How does a small helical protein grip a surface made largely of flexible, oily side chains? The target here, a VOC family protein, poses that problem with a site of strands and loops where methionines lie among aromatic rings, prolines and a few acidic residues. A binder has to cover the nonpolar atoms without stranding polar groups away from water.

Target sequence: MTEVKKIPEGFQNITPMLVVKDGLKAIEYYKKVFGAIDKGTMMMPDNKSVAHATLEIGNSKIMLSDEFPEMKSLSPESVGGTPVSLYLYVENVDKTFNLAISEGATSLDPVVDQFWGDRHGAIKDPFGHIWSIATHVKDLTREEMKKAAEEAFSKIK

Starting minibinder, 81 residues: GKEDKEVKREVANYLDRYAKMYPRASLKMFLYKLGFMIVKKYPNYDLKKLAKTIFERLKKLGIEELSLKEIEEILKIVESR

Here is the predicted structure of the unmutated complex.
Amino acid sequence: MTEVKKIPEGFQNITPMLVVKDGLKAIEYYKKVFGAIDKGTMMMPDNKSVAHATLEIGNSKIMLSDEFPEMKSLSPESVGGTPVSLYLYVENVDKTFNLAISEGATSLDPVVDQFWGDRHGAIKDPFGHIWSIATHVKDLTREEMKKAAEEAFSKIK
Amino acid sequence: GKEDKEVKREVANYLDRYAKMYPRASLKMFLYKLGFMIVKKYPNYDLKKLAKTIFERLKKLGIEELSLKEIEEILKIVESR
């Protein structure tokens, strides 16, 4: 028997684990909006709640489950928010953002070209998780980035 | 009895599916979910017997990260709900 891989094939060192109120709806939303591929879903015995799902988005994975309040595994909807944003690079941010909204997300920031070289928007998905969605459109040198940041922040006053 | 046979089957089915998941969820969280299901369906079932059934099935599956005592502690938390 070969040695067990400490980091499973196909995984990065970090994988987000999301909790939602309706796991089946969340899987369908992420498949439709983000092109997620279901890599494995296990239902609770009631066949209504998701015990665990692993989804693949591009070269990355996320995990998700339905709430399990008895052990304080709660969704953003139940706790009243989340301090985490998931930053997702896509080929066409305008297309993905507009699809996310049409499928029920709330716009948090409209899609615009940001000073750091990303065309970026932010949404709250129907399950309360926050996504920054971006397409990288410009490579900046360190000096260009410093100048662009200084200009951008000078306008916040 | 009849409950023992049914509980043993359900534990086996649930844990065998857990063992095949890749990547696997936290074992503790999964055992809380299993315990909640069994307690709801069989509210008077002996929790020490359930813990032993779980422990023995996990051992057969090569999953040995939790002791019988730790599994009993998990089930006590489920019972308090």

All structures and binding effects below are computed, and only experiments could confirm them. Each design makes one change to the template, meaning the best binder so far, and replaces it only if predicted to bind better.

## Design 1: M37F

Does M37F make a stronger binder, a weaker binder, or no difference? A stronger binder is predicted.

On the binder's second helix, Met37 rests against the target's Pro45. Phenylalanine keeps that contact and extends to Met44 and Asp46 in the same loop, suggesting that a broad ring covers it better than a thin chain. The binder's Met21 also gains target Gly40 and Thr41, and its Pro23 gains target His52. M37F enters the template.

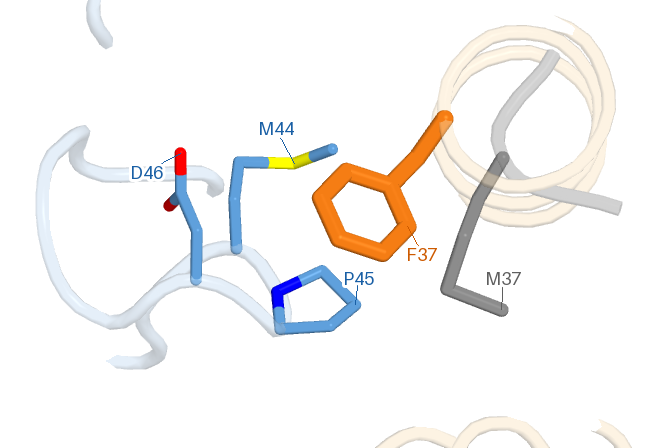
M37F is shown with the old side chain in gray, the new one in orange, and target Met44, Pro45 and Asp46 in blue. Throughout, dashed lines are the polar contacts of just the one model drawn; only those that persist from model to model count as bonds in the text.

## Design 2: A25P

Would ordering A25P give me a better binder than I have now? Yes, it is predicted to be better.

Ala25, in a binder loop, only grazes the target's His52, whereas proline sits against it. Proline adds nonpolar surface and restricts the backbone, either of which may help. Nearby, binder Tyr22 and Pro23 pick up target Pro8, and Tyr22 hydrogen bonds to the backbone of target Glu9, while the contacts just gained by Met21 and Pro23 disappear. A25P is carried forward.

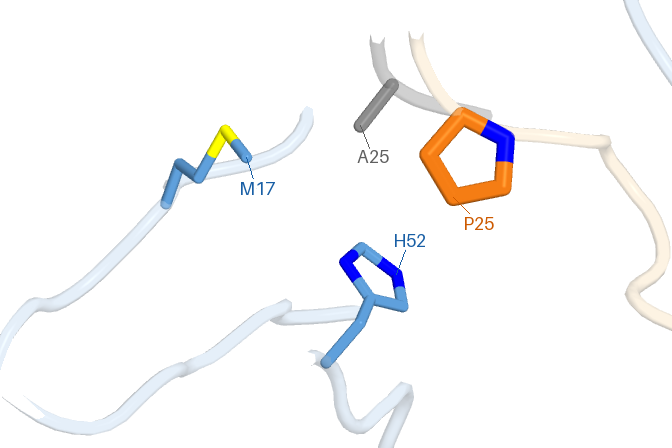
A25P is shown beside target Met17 and His52.

## Design 3: Y14L

How should Y14L rank against the template in binding the target? Far below it, by prediction.

Tyr14, on the binder's first helix, lies across target Met42, Met44 and Pro45. The leucine variant cannot be placed reliably on the target, so its contacts are unknown. Leucine is hydrophobic, but plausibly lacks the reach and flat face to span this patch.

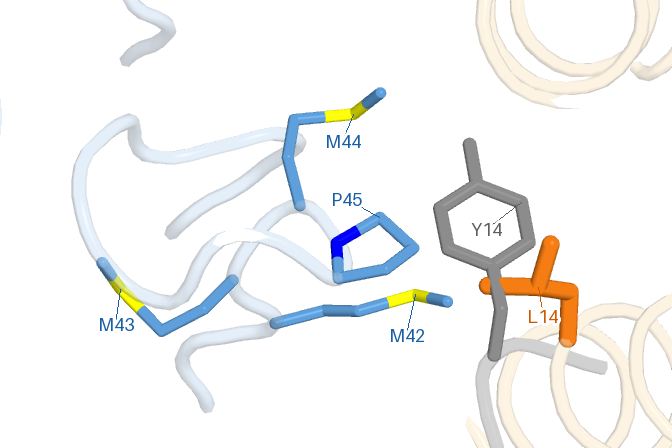
Y14L is shown with target Met42, Met43, Met44 and Pro45.

## Design 4: Y14M

Where does Y14M belong: stronger, weaker, or unchanged? Its predicted binding is much weaker.

Methionine reaches farther than leucine and might seem able to take over the contacts with target Met42, Met44 and Pro45. Yet no dependable bound arrangement emerges, which suggests that a flexible chain cannot replace the ring.

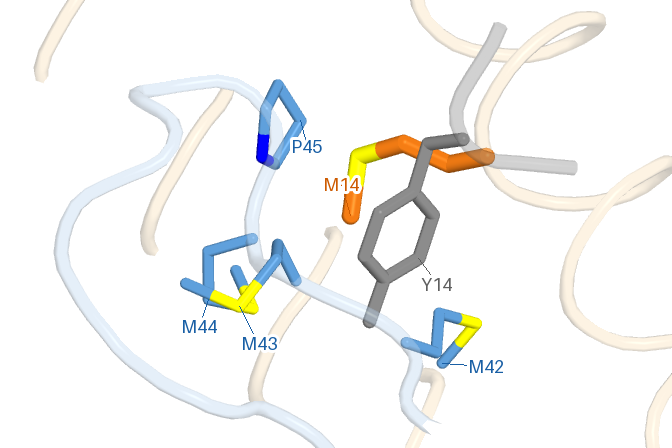
Y14M is shown with target Met42, Met43, Met44 and Pro45.

## Design 5: K33N

Would K33N give me a better binder? No, a far worse one is predicted.

From the binder's second helix, Lys33 lies against target Met44 and Phe68 and hydrogen bonds to the backbone of target Ala51. With asparagine, the binder's placement is uncertain. The short side chain probably gives up lysine's hydrocarbon packing and leaves a polar amide among nonpolar neighbors.

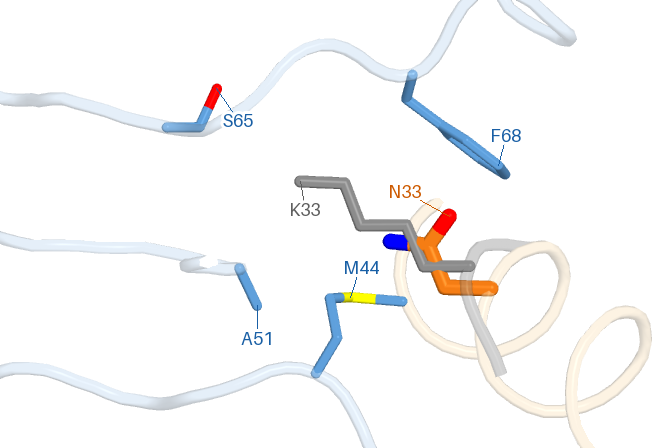
K33N is shown among target Met44, Ala51, Ser65 and Phe68.

## Design 6: K33R

Where should K33R rank relative to the template? About level in predicted binding.

Arginine keeps the contacts with target Met44 and Phe68. It touches target Ala51 without the old hydrogen bond, bonding instead to target Ser65 and the backbone of Asp66. One long side chain seems to serve as well as the other, and Lys33 stays.

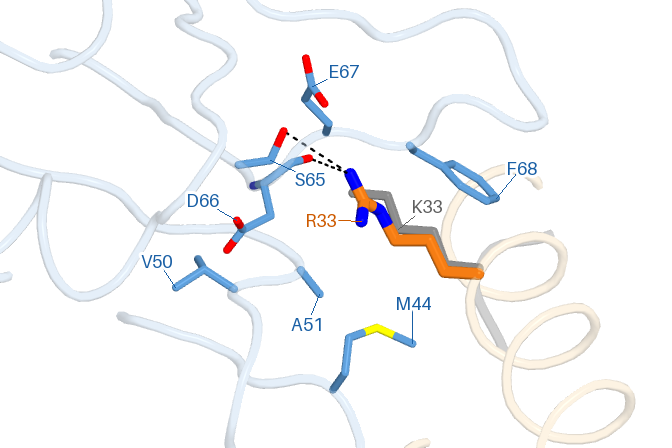
K33R is shown with target residues including Met44, Ala51, Ser65, Asp66 and Phe68.

## Design 7: F37N

Is the F37N binder stronger, weaker, or unchanged? Weaker, according to the prediction.

Binder Phe37 covers target Met44, Pro45 and Asp46. Asparagine packs against Pro45 alone and adds a hydrogen bond to the Asp46 backbone. That bond apparently cannot repay the lost coverage, perhaps because both partners could already bond to water.

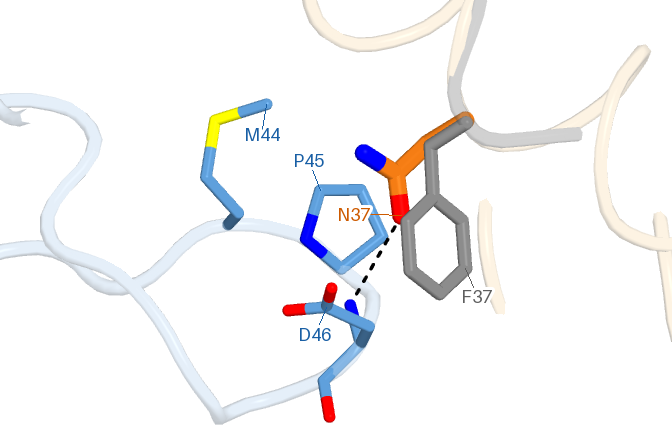
F37N is shown beside target Met44, Pro45 and Asp46.

## Design 8: Y14V

If I order Y14V, do I improve on my present binder? No, it is predicted to bind far worse.

Valine still meets target Pro45 but loses tyrosine's contacts with Met42 and Met44. Binder Arg17 also parts from target Met42, and binder Phe30 from target His52. This supports the inference that the large ring bridges the target's strand and loop and helps seat other binder residues.

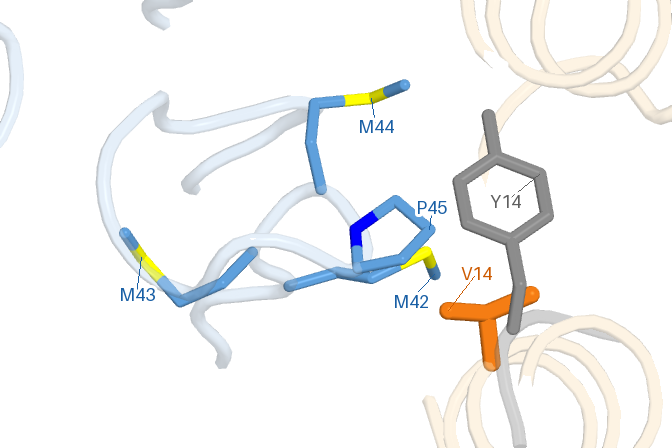
Y14V is shown with target Met42, Met43, Met44 and Pro45.

## Design 9: R81H

How does R81H rank against the template? The two are roughly level in computed binding.

Arg81, the binder's last residue, hydrogen bonds to the backbone of target Glu70, which histidine only brushes. A bond from a potentially mobile chain end may be worth little. The template keeps Arg81.

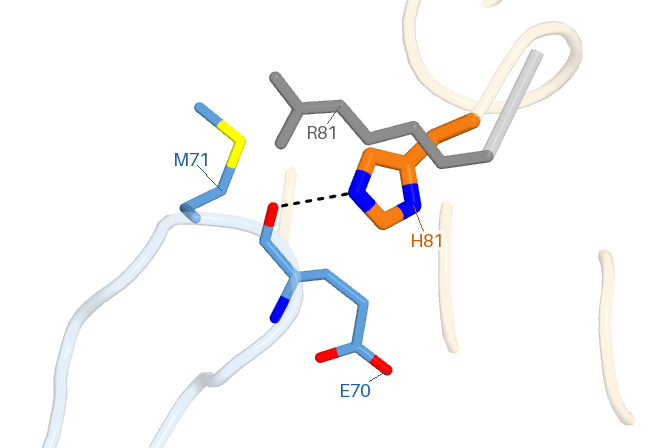
R81H is shown near target Glu70 and Met71.

## Design 10: K33Y

Which bin takes K33Y: stronger, weaker, or no change? Weaker, by a large predicted margin.

No trustworthy complex shows what replaces lysine's contacts with target Met44, Ala51 and Phe68. Tyrosine offers ample nonpolar surface, so the likely difficulty is shape: a wide, rigid ring may not fit where a slender chain does.

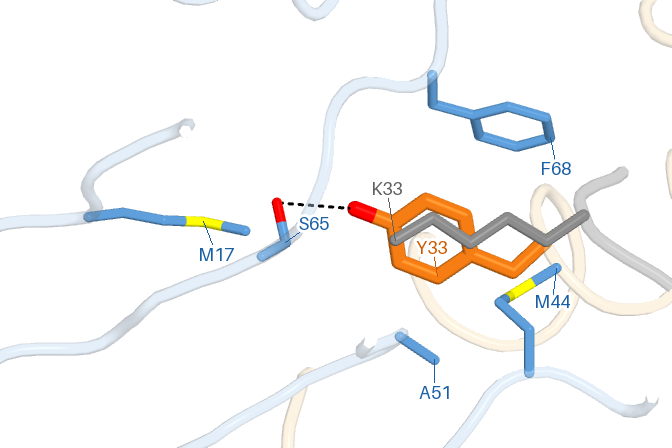
K33Y is shown among target Met17, Met44, Ala51, Ser65 and Phe68.

## Design 11: Y18M

Would ordering Y18M get me a better binder? No, an equivalent one is expected.

Tyr18, on the binder's first helix, contacts target Met42, and so does methionine. Binder Phe30 loses target Ala51 and binder Phe37 loses target Met44, without evident net cost. Nonpolar contact seems sufficient here even without a ring. Tyr18 stays.

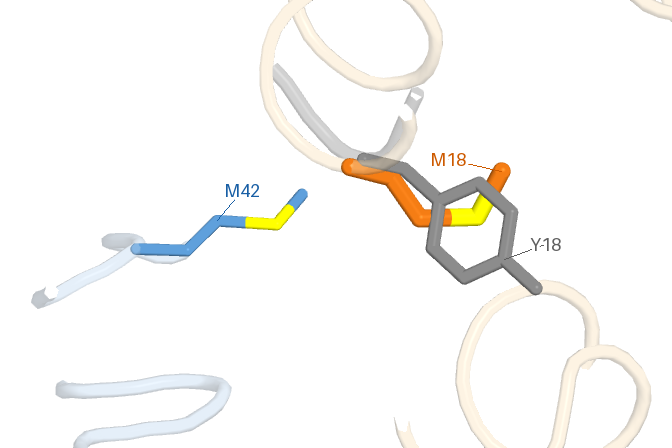
Y18M is shown next to target Met42.

## Design 12: Y18D

How should Y18D be ranked against the template? Far below it in predicted binding.

Aspartate still touches target Met42, but binder Tyr14 and Arg17 lose that residue, and binder Pro23 loses target Pro8. New contacts from binder Met21 to target Gly40 and binder Pro25 to target Met42 do not compensate. A carboxylate is costly to remove from water, and probably unsettles this nonpolar cluster.

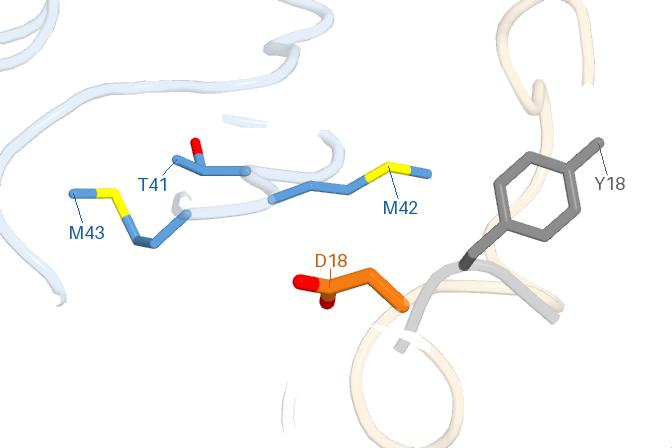
Y18D is shown with target Thr41, Met42 and Met43.

## Design 13: L34V

Does L34V strengthen binding, weaken it, or leave it alone? It is predicted to weaken it greatly.

Leu34, on the binder's second helix, only skims target Met44 and Pro45, and the valine variant has no reliable placement. Such slight contacts do not explain the loss. Leucine may support the binder's own fold, and valine is both shorter and less suited to helices.

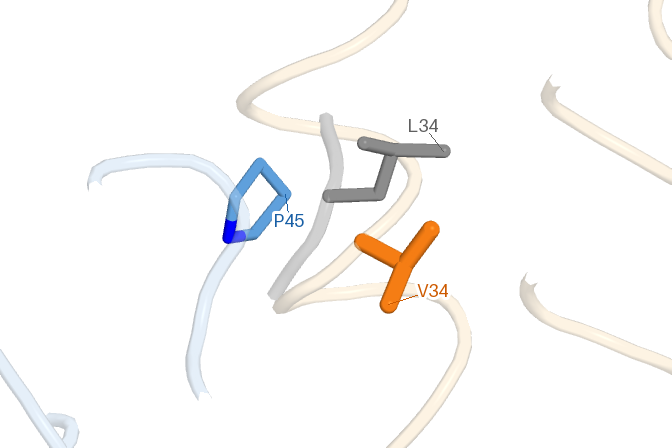
L34V is shown near target Pro45.

## Design 14: K33M

Would I get a better binder by ordering K33M? No, the prediction is an equivalent binder.

Methionine cannot make lysine's hydrogen bond, but it lies against target Met44, Pro45, Ala51 and Phe68, while binder Phe37 loses target Met44. Lysine, arginine and methionine share a length and flexibility that asparagine and tyrosine do not combine, so shape appears to matter more than charge. Lys33 remains.

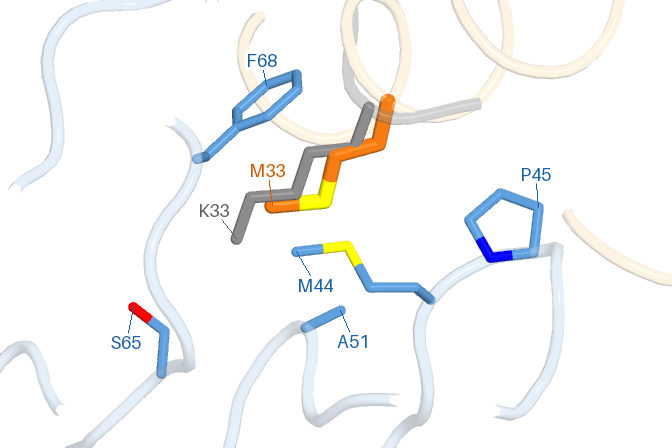
K33M is shown among target Met44, Pro45, Ala51, Ser65 and Phe68.

## Design 15: F36M

Where does F36M stand against the template? Its computed binding falls far below.

Phe36, on the binder's second helix, meets the target loop bearing Phe68, Glu70 and Met71. With methionine, the bound arrangement is unresolved. A rigid ring may be needed to fit against the aromatic and sulfur-containing side chains there.

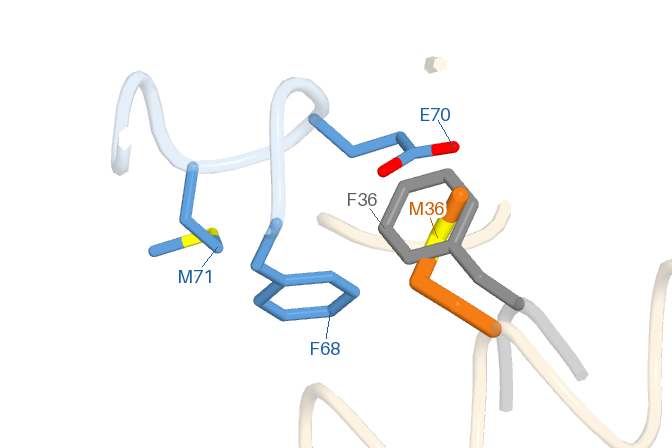
F36M is shown with target Phe68, Glu70 and Met71.

## Design 16: R17Q

Should R17Q be sorted as stronger, weaker, or unchanged? Stronger, by prediction.

Arg17, on the binder's first helix, touches target Met42 and hydrogen bonds to target Asn47. Glutamine keeps the Met42 contact and bonds to the backbone of target Met43 instead. A shorter, neutral side chain may cost less to immobilize and shield from water. R17Q joins M37F and A25P in the template.

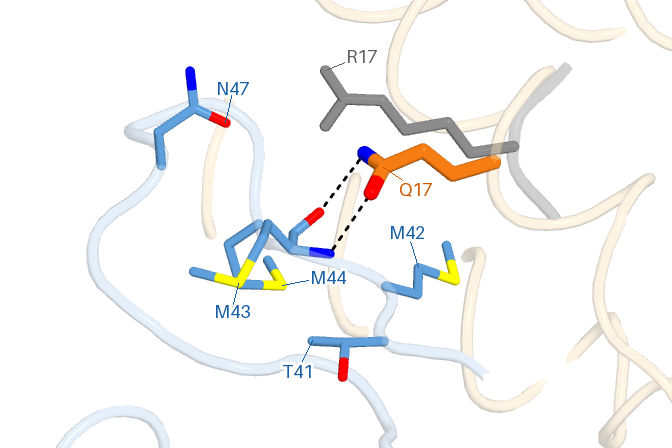
R17Q is shown with target Thr41, Met42, Met43, Met44 and Asn47.

## Design 17: Y18P

Would ordering Y18P improve on the binder I now hold? No, a worse binder is predicted.

Proline gives up tyrosine's contact with target Met42 and finds no lasting replacement. Binder Tyr22 loses target Pro8 and its bond to Glu9, and binder Phe30 loses target Ala51, although binder Met21 gains target Thr41. Lacking a backbone amide hydrogen, proline may distort the helix and shift the following loop.

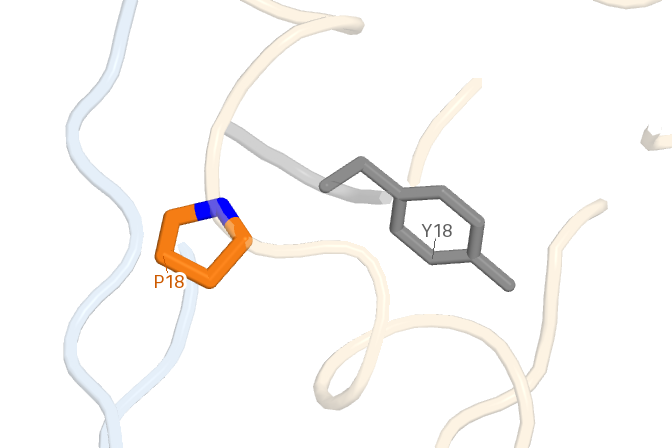
Y18P is shown with the old binder overlaid on the new pose and no target residue close enough to draw.

## Design 18: F30S

How should F30S rank against the template? Above it in predicted binding.

Phe30, on the binder's second helix, contacts target Met42, Ala51 and His52, whereas serine scarcely reaches Met42. The contacts do not account for the gain. Possibly the ring crowds the interface, so that removing it lets other residues settle. F30S is carried forward.

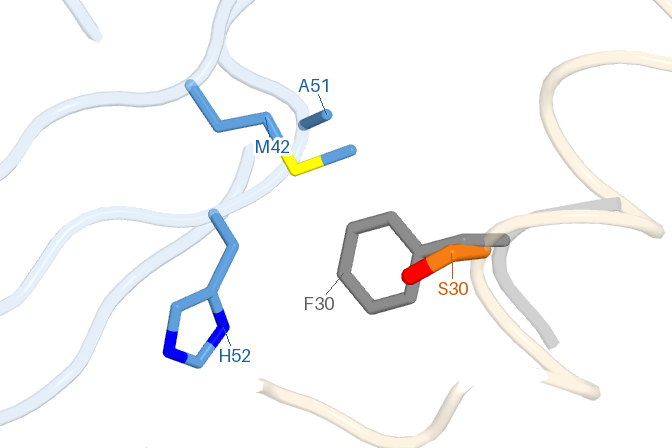
F30S is shown beside target Met42, Ala51 and His52.

## Design 19: F37Y

Is F37Y a case of stronger binding, weaker binding, or no change? Essentially no change is predicted.

Tyrosine covers target Met44, Pro45 and Asp46 just as phenylalanine does. With methionine and asparagine both ranking lower, the ring appears to be the useful feature, and the hydroxyl adds little. Phe37 stays.

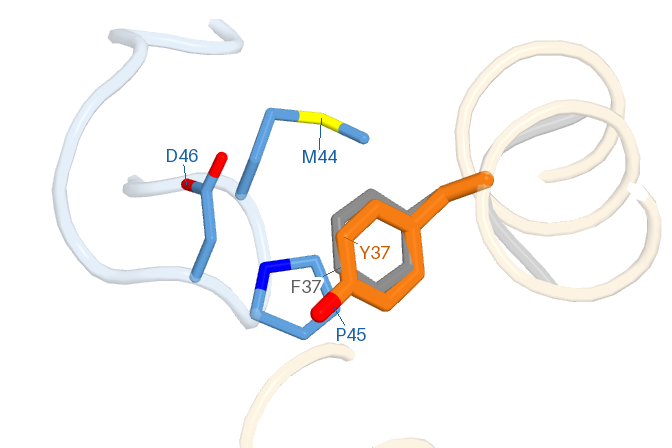
F37Y is shown beside target Met44, Pro45 and Asp46.

## What the target asks of a binder

The best design combines A25P, M37F, R17Q and F30S. It is predicted to bind far better than the starting sequence, and its interface is modelled with confidence.

Final sequence: GKEDKEVKREVANYLDQYAKMYPRPSLKMSLYKLGFFIVKKYPNYDLKKLAKTIFERLKKLGIEELSLKEIEEILKIVESR

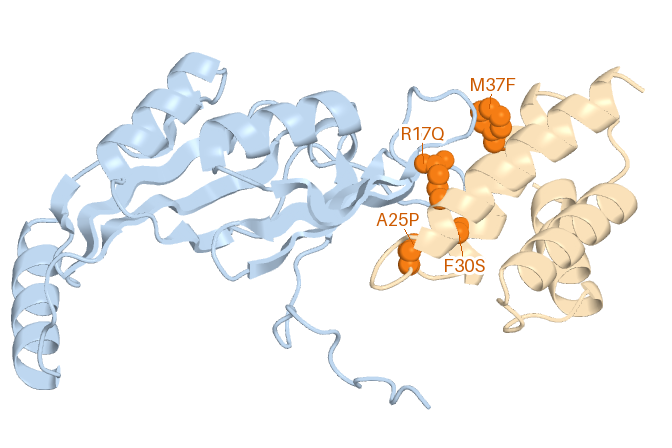
The final complex is shown with the target in pale blue, the binder in pale orange, and side chains that differ from the start as orange spheres.

The predictions favor aromatic rings at binder positions 14, 36 and 37. Tyr14 spans target Met42, Met44 and Pro45, and phenylalanine or tyrosine at 37 covers target Met44 through Asp46. Phe36 meets the target's Phe68 loop, alongside the untested binder residues Met29 and Tyr32. Binder position 33 does best with a long, flexible chain, whether lysine, arginine or methionine, and position 18 accepts tyrosine or methionine against target Met42.

Around these, the predictions favor a binder with glutamine at 17 bonding to the target backbone, proline at 25 against target His52, a small serine at 30 and leucine retained at 34. The hydrogen bond from binder Arg81 appears dispensable. They argue against replacing the rings at 14, 36 or 37 with nonaromatic side chains, putting aspartate or proline at 18, placing a short amide or a bulky ring at 33, and shortening Leu34 to valine.